Designing a minibinder against a Photorhabdus spore coat protein U domain

The starting design is a helical minibinder of 64 residues. It rests its third and fourth helices, and the loop between them, against the target, a spore coat protein U domain-containing protein from Photorhabdus. All structures and outcomes here come from computed predictions, and no affinity has been measured.

Target sequence: MKGLRIWLMLPVLLLSGFNASAAYEECSLSDISIKSFKVNVVKYKWGDIDLKGAGTLLNKCNTPVGVQLKLSAYDSAGNAVLVDDFWPASINNIPPGEYDFSILSGTDGNEDMKTFKLIPISVKKWGS

Starting binder: DELRRFLEFQAEKYPDHRDVIEDFLRRGETPEGLEFLDAAFQQSNRELLRAFRRLRRRLRARAQ

On the binder's third helix, Phe36 and Ala39 lie against target Trp87, Ile91 and Trp126, while Glu35 pairs with target Lys124. In the loop, binder Gln42 hydrogen-bonds to the backbone of target Trp87. On the fourth helix, Arg46, Arg50 and Arg53 form salt bridges with target aspartates. Each step substitutes binder residues in the parent sequence, the best design so far, and is compared with it.

Q: In step 1, what happens when Ala39 goes to His, Arg54 to Lys and Arg57 to Lys?

A: The modelled interaction gets weaker, with no reliable pose. The two arginines had little contact with the target, whereas Ala39 fitted against target Trp87 and Trp126. Histidine may be too bulky there, though it is not tested alone.

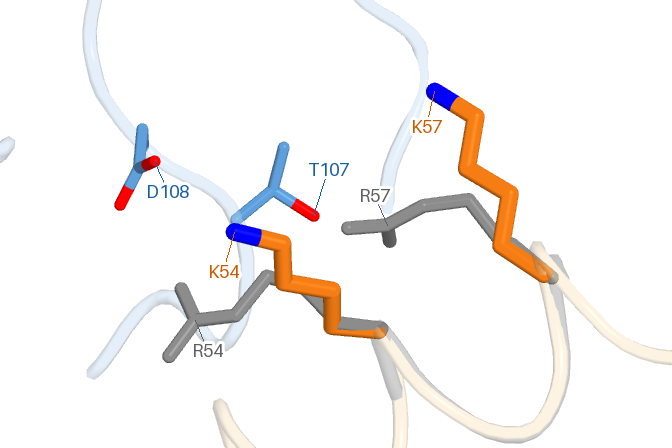
Arg54 to Lys and Arg57 to Lys, overlaid on the parent's pose near target Thr107 and Asp108, with old side chains gray, new ones orange and target residues blue. Each close-up shows one of several predicted models, with close polar atoms joined by dashes; only those that persist from model to model count as bonds in the text.

Q: What does Arg46 to Val do in step 2?

A: It is predicted to be beneficial, and joins the parent sequence. Arginine bridged to target Asp50 and leaned on Leu104; valine only grazes Leu104. The contacts do not explain the gain, though a short, nonpolar side chain may suit the leucine's surroundings.

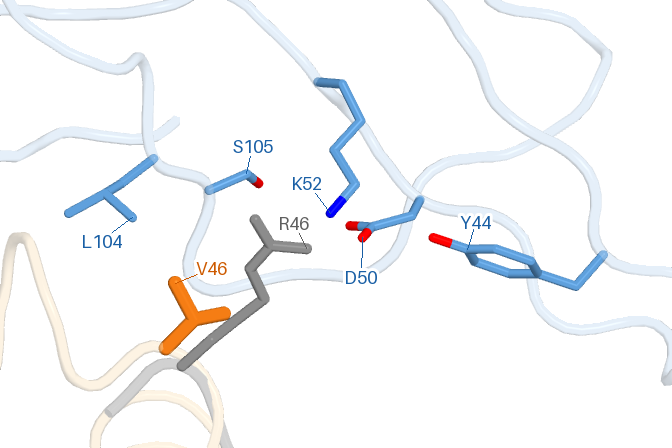
Arg46 to Val near target Asp50 and Leu104.

Q: How does Glu35 to Asp fare in step 3?

A: The modelled interaction gets weaker. Glu35 has no lasting contact in this parent. The shorter aspartate hydrogen-bonds to target Gln68 and meets Trp87, but sits near the like charge of Asp85. The binder shifts, gaining salt bridges elsewhere but losing that between its Arg53 and target Asp84. Repulsion may contribute.

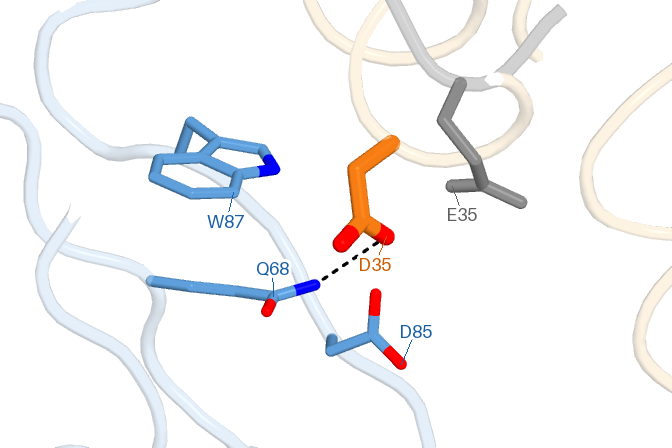
Glu35 to Asp near target Gln68, Asp85 and Trp87.

Q: Step 4 combines Phe36 to Tyr, Arg50 to Asn and Arg53 to Lys. What follows?

A: The set is predicted to be deleterious. Tyr36 keeps the same neighbours, and Lys53 still bridges to target Asp84 and Asp85. Asn50 gives up salt bridges to target Asp50 and Asp108 and a hydrogen bond to the Ser105 backbone, but the cost cannot be assigned to it alone.

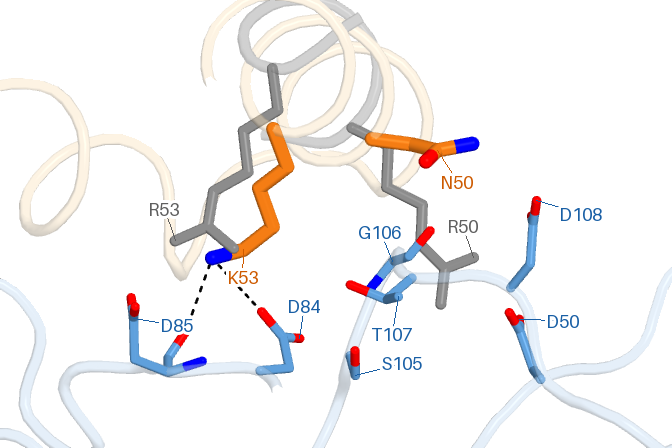
Arg53 to Lys and Arg50 to Asn near target Asp50, Asp84, Asp85 and Asp108.

Q: What comes of Arg27 to Ile, Glu35 to Asp and Arg53 to Lys in step 5?

A: The modelled interaction gets much weaker, and the binder's placement becomes uncertain. Arg27 had no regular target partner, while Arg53 held target Asp84 and Asp85. Asp35 was already unfavorable alone and may account for part of the loss.

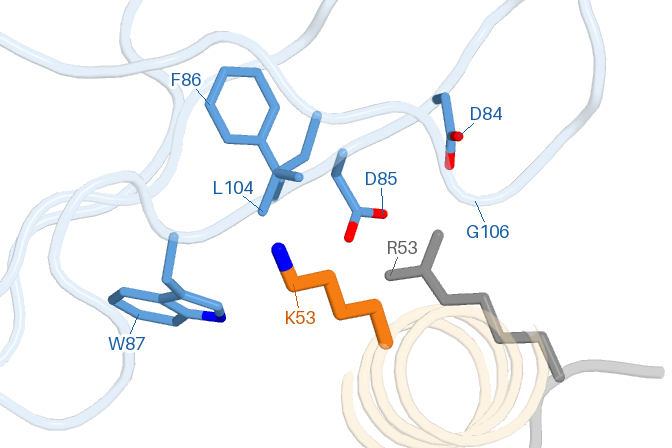
Arg53 to Lys, overlaid on the parent's pose near target Asp84 and Asp85.

Q: And Arg27 to Ile, Phe36 to Tyr and Gln42 to Ser in step 6?

A: These are predicted to be strongly deleterious, leaving no dependable pose. Gln42 had rested on target Phe86 and Trp87. Ile27 recurs from step 5 and might disturb the binder's own second helix, but this is only a guess.

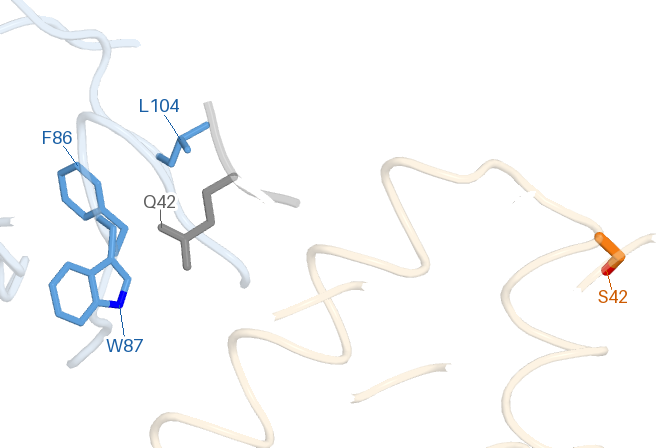
Gln42 to Ser, overlaid on the parent's pose near target Phe86 and Trp87.

Q: What results from Ser44 to His with Arg53 to Lys in step 7?

A: The modelled interaction gets weaker, without a settled pose. Ser44 had no consistent contact, and lysine preserves the charge facing target Asp84 and Asp85, so the old contacts offer little explanation.

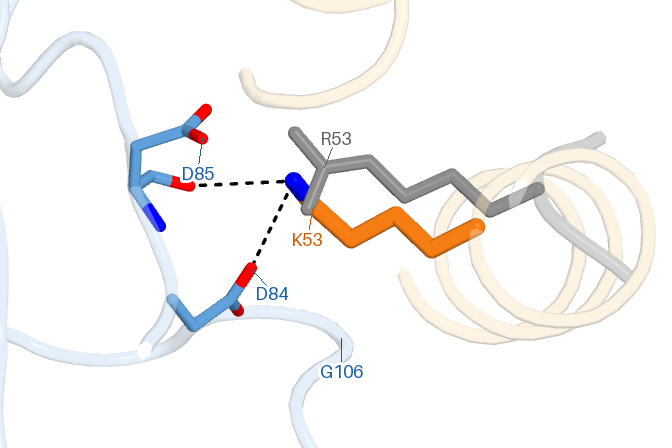
Arg53 to Lys near target Asp84, Asp85 and Gly106.

Q: Step 8 makes Phe36 to Tyr alone. What is the effect?

A: It is predicted to be neutral, and the parent keeps Phe36. Either ring lies against target Ile91 and Trp126, so the added hydroxyl seems tolerated. Tyrosine by itself is therefore unlikely to explain steps 4 and 6.

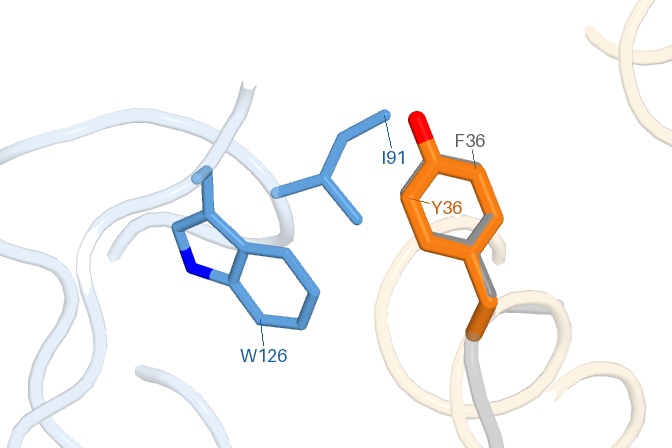
Phe36 to Tyr beside target Ile91 and Trp126.

Q: How do Asp1 to Ser, Gln42 to Ser and Arg53 to Lys fare in step 9?

A: The modelled interaction gets stronger, and all three carry forward. Position 1 remains out of contact. Ser42 leaves target Phe86, keeps the bond to the Trp87 backbone and adds a backbone hydrogen bond to Ser90. Lys53 retains arginine's partners, and binder Glu35 regains target Lys124. Ser42 and Lys53 both appeared in weaker variants, so context evidently matters.

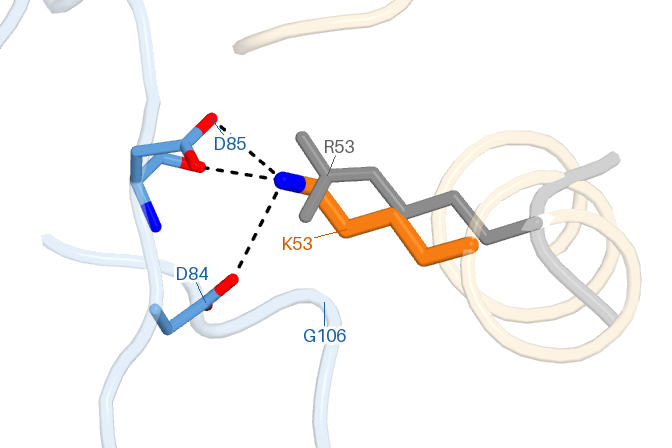
Arg53 to Lys beside target Asp84, Asp85 and Gly106.

Q: What happens with Ser42 to Asp and Arg50 to Tyr in step 10?

A: The pair is predicted to be beneficial and enters the parent sequence. Asp42 preserves serine's hydrogen bonds and also reaches target Phe86. Tyr50 lies over target Ser105 and Gly106, giving up arginine's bridge to Asp50 and bond to Ser105. A positive charge at binder position 50 thus appears dispensable.

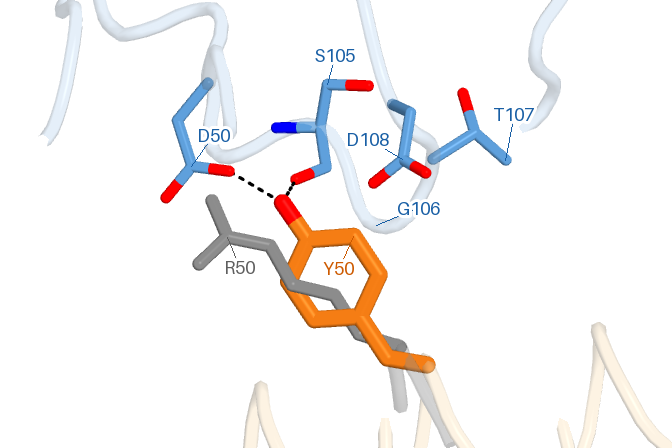
Arg50 to Tyr near target Asp50, Ser105 and Gly106.

Q: Step 11 takes Glu35 to Met and Lys53 to Ser. With what result?

A: The modelled interaction gets far weaker, and no trustworthy pose emerges. Glu35 paired with target Lys124, and Lys53 with Asp84 and Asp85. Uncharged side chains cannot make these salt bridges, a plausible cause, although the two losses are not separated.

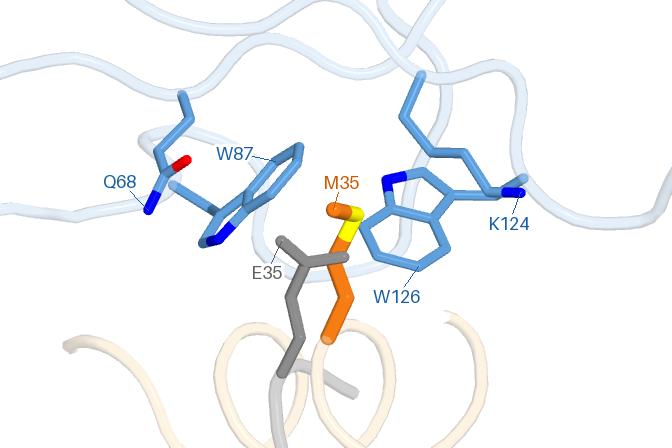
Glu35 to Met near target Trp87, Lys124 and Trp126.

Q: What do Asp42 to Ser, Ser44 to His and Tyr50 to Asn do in step 12?

A: Together they are predicted to be beneficial, and become part of the parent. Ser42 still bonds to the target Trp87 backbone but lets go of Phe86 and Ser90. His44, at a previously idle position, hydrogen-bonds to Ser90. Asn50 trades packing on target Ser105 for a bond to the Gly106 backbone, and binder Gln43 gains one to the Pro88 backbone. These polar groups may suit the target's loops, though His44 and Asn50 were also in weaker combinations.

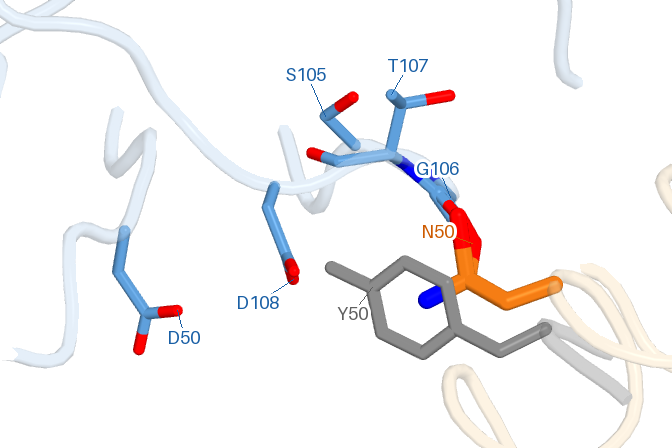
Tyr50 to Asn near target Ser105 and Gly106.

Q: In step 13, what follows Ala40 to Val, Gln43 to Tyr and Lys53 to Phe?

A: A large weakening is predicted, with the pose unresolved. Ala40 only brushed target Ser90 and Ile91, but Gln43 bonded to the backbones of Pro88 and Ser102, and Lys53 to the aspartate pair. Aromatic rings are probably poor replacements for those polar groups.

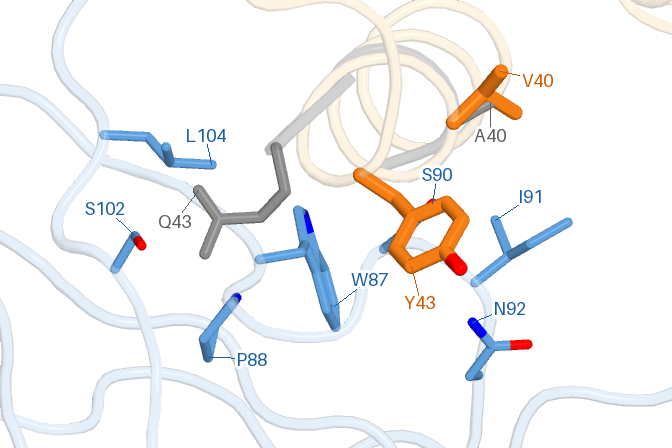
Gln43 to Tyr and Ala40 to Val near target Pro88, Ser90, Ile91 and Ser102.

Q: What about Phe36 to Ile with Ser42 to Val in step 14?

A: The modelled interaction gets much weaker, and the binder finds no clear position. Isoleucine removes the ring that met target Ile91 and Trp126, and valine has no hydroxyl to offer the Trp87 backbone. Either could matter.

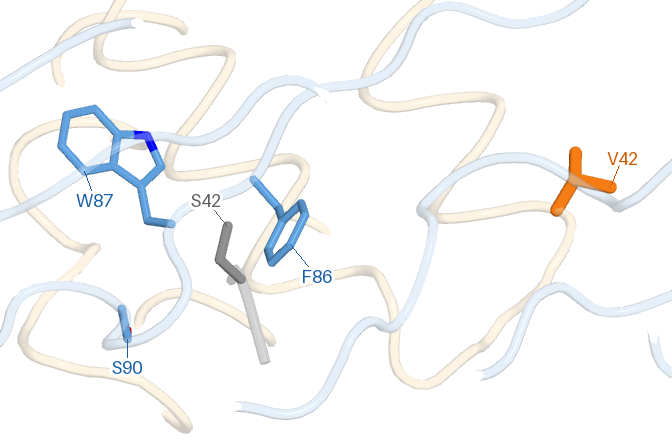
Ser42 to Val, overlaid on the parent's pose near target Phe86, Trp87 and Ser90.

Q: Step 15 brings Ala40 to Leu, Ser42 to Arg and Val46 to Ile. How does it fare?

A: It is predicted to be strongly deleterious, with no reliable placement. All three side chains grow: Ala40 was near target Ser90 and Ile91, Ser42 against Trp87, and Val46 against Leu104 and Gly106. Their combined bulk may crowd the interface.

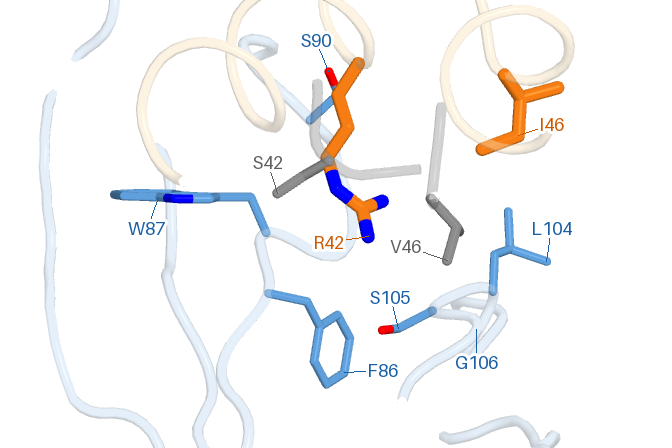
Ser42 to Arg and Val46 to Ile near target Trp87, Ser90 and Leu104.

Q: What does Phe36 to Trp do in step 16?

A: The modelled interaction gets far weaker. Tryptophan still touches target Ile91 and Trp126, so the contacts do not reveal why. Since tyrosine was tolerated, the wider double ring may fit poorly.

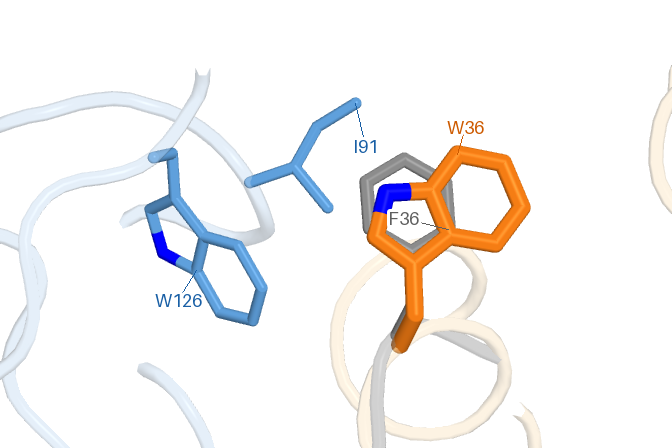
Phe36 to Trp beside target Ile91 and Trp126.

Q: And Phe36 to Leu with Ala39 to Gly in step 17?

A: They are predicted to be strongly deleterious. Leu36 keeps target Trp126 but loses Ile91. Gly39 retains the backbone bond to target Ser90 but no longer rests on Trp87 or Trp126. Thinner hydrophobic packing is a likely cause, and glycine may also loosen the helix.

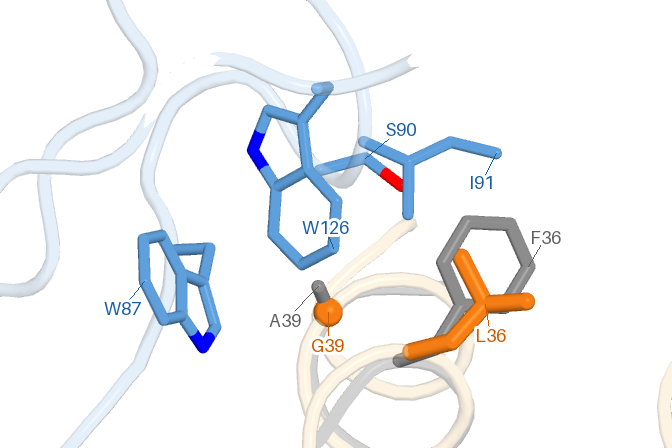
Ala39 to Gly and Phe36 to Leu near target Trp87, Ser90, Ile91 and Trp126.

The best design overall comes from step 12, with a confidently modelled interface and a predicted interaction far stronger than the start's. It carries Asp1 to Ser, Gln42 to Ser, Ser44 to His, Arg46 to Val, Arg50 to Asn and Arg53 to Lys.

Final binder: SELRRFLEFQAEKYPDHRDVIEDFLRRGETPEGLEFLDAAFSQHNVELLNAFKRLRRRLRARAQ

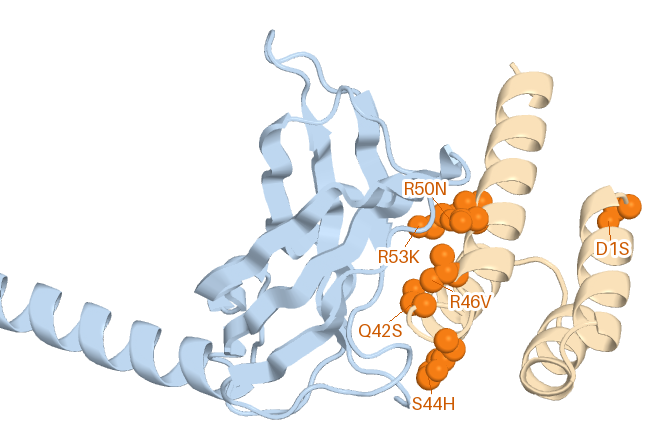
The whole final complex, with the target pale blue, the binder pale orange and side chains that differ from the start as orange spheres.

Against target Trp87, Ile91 and Trp126, the predictions favor a single aromatic ring at binder position 36 and alanine at 39. On either side, they favor Glu35 facing target Lys124 and a positive residue at 53 facing Asp84 and Asp85. The binder's loop does best with hydrogen-bonding side chains: serine or aspartate at 42, glutamine at 43 and, in the right company, histidine at 44. Along target Leu104 to Gly106, Val46 and Asn50 serve without any charge.

The predictions disfavor Trp36 and Asp35, each tested alone. On evidence from combined substitutions only, they also argue against aliphatic residues at 36, resizing Ala39, enlarging Ala40, valine or arginine at 42, tyrosine at 43, isoleucine at 27, and removing the charges at 35 and 53.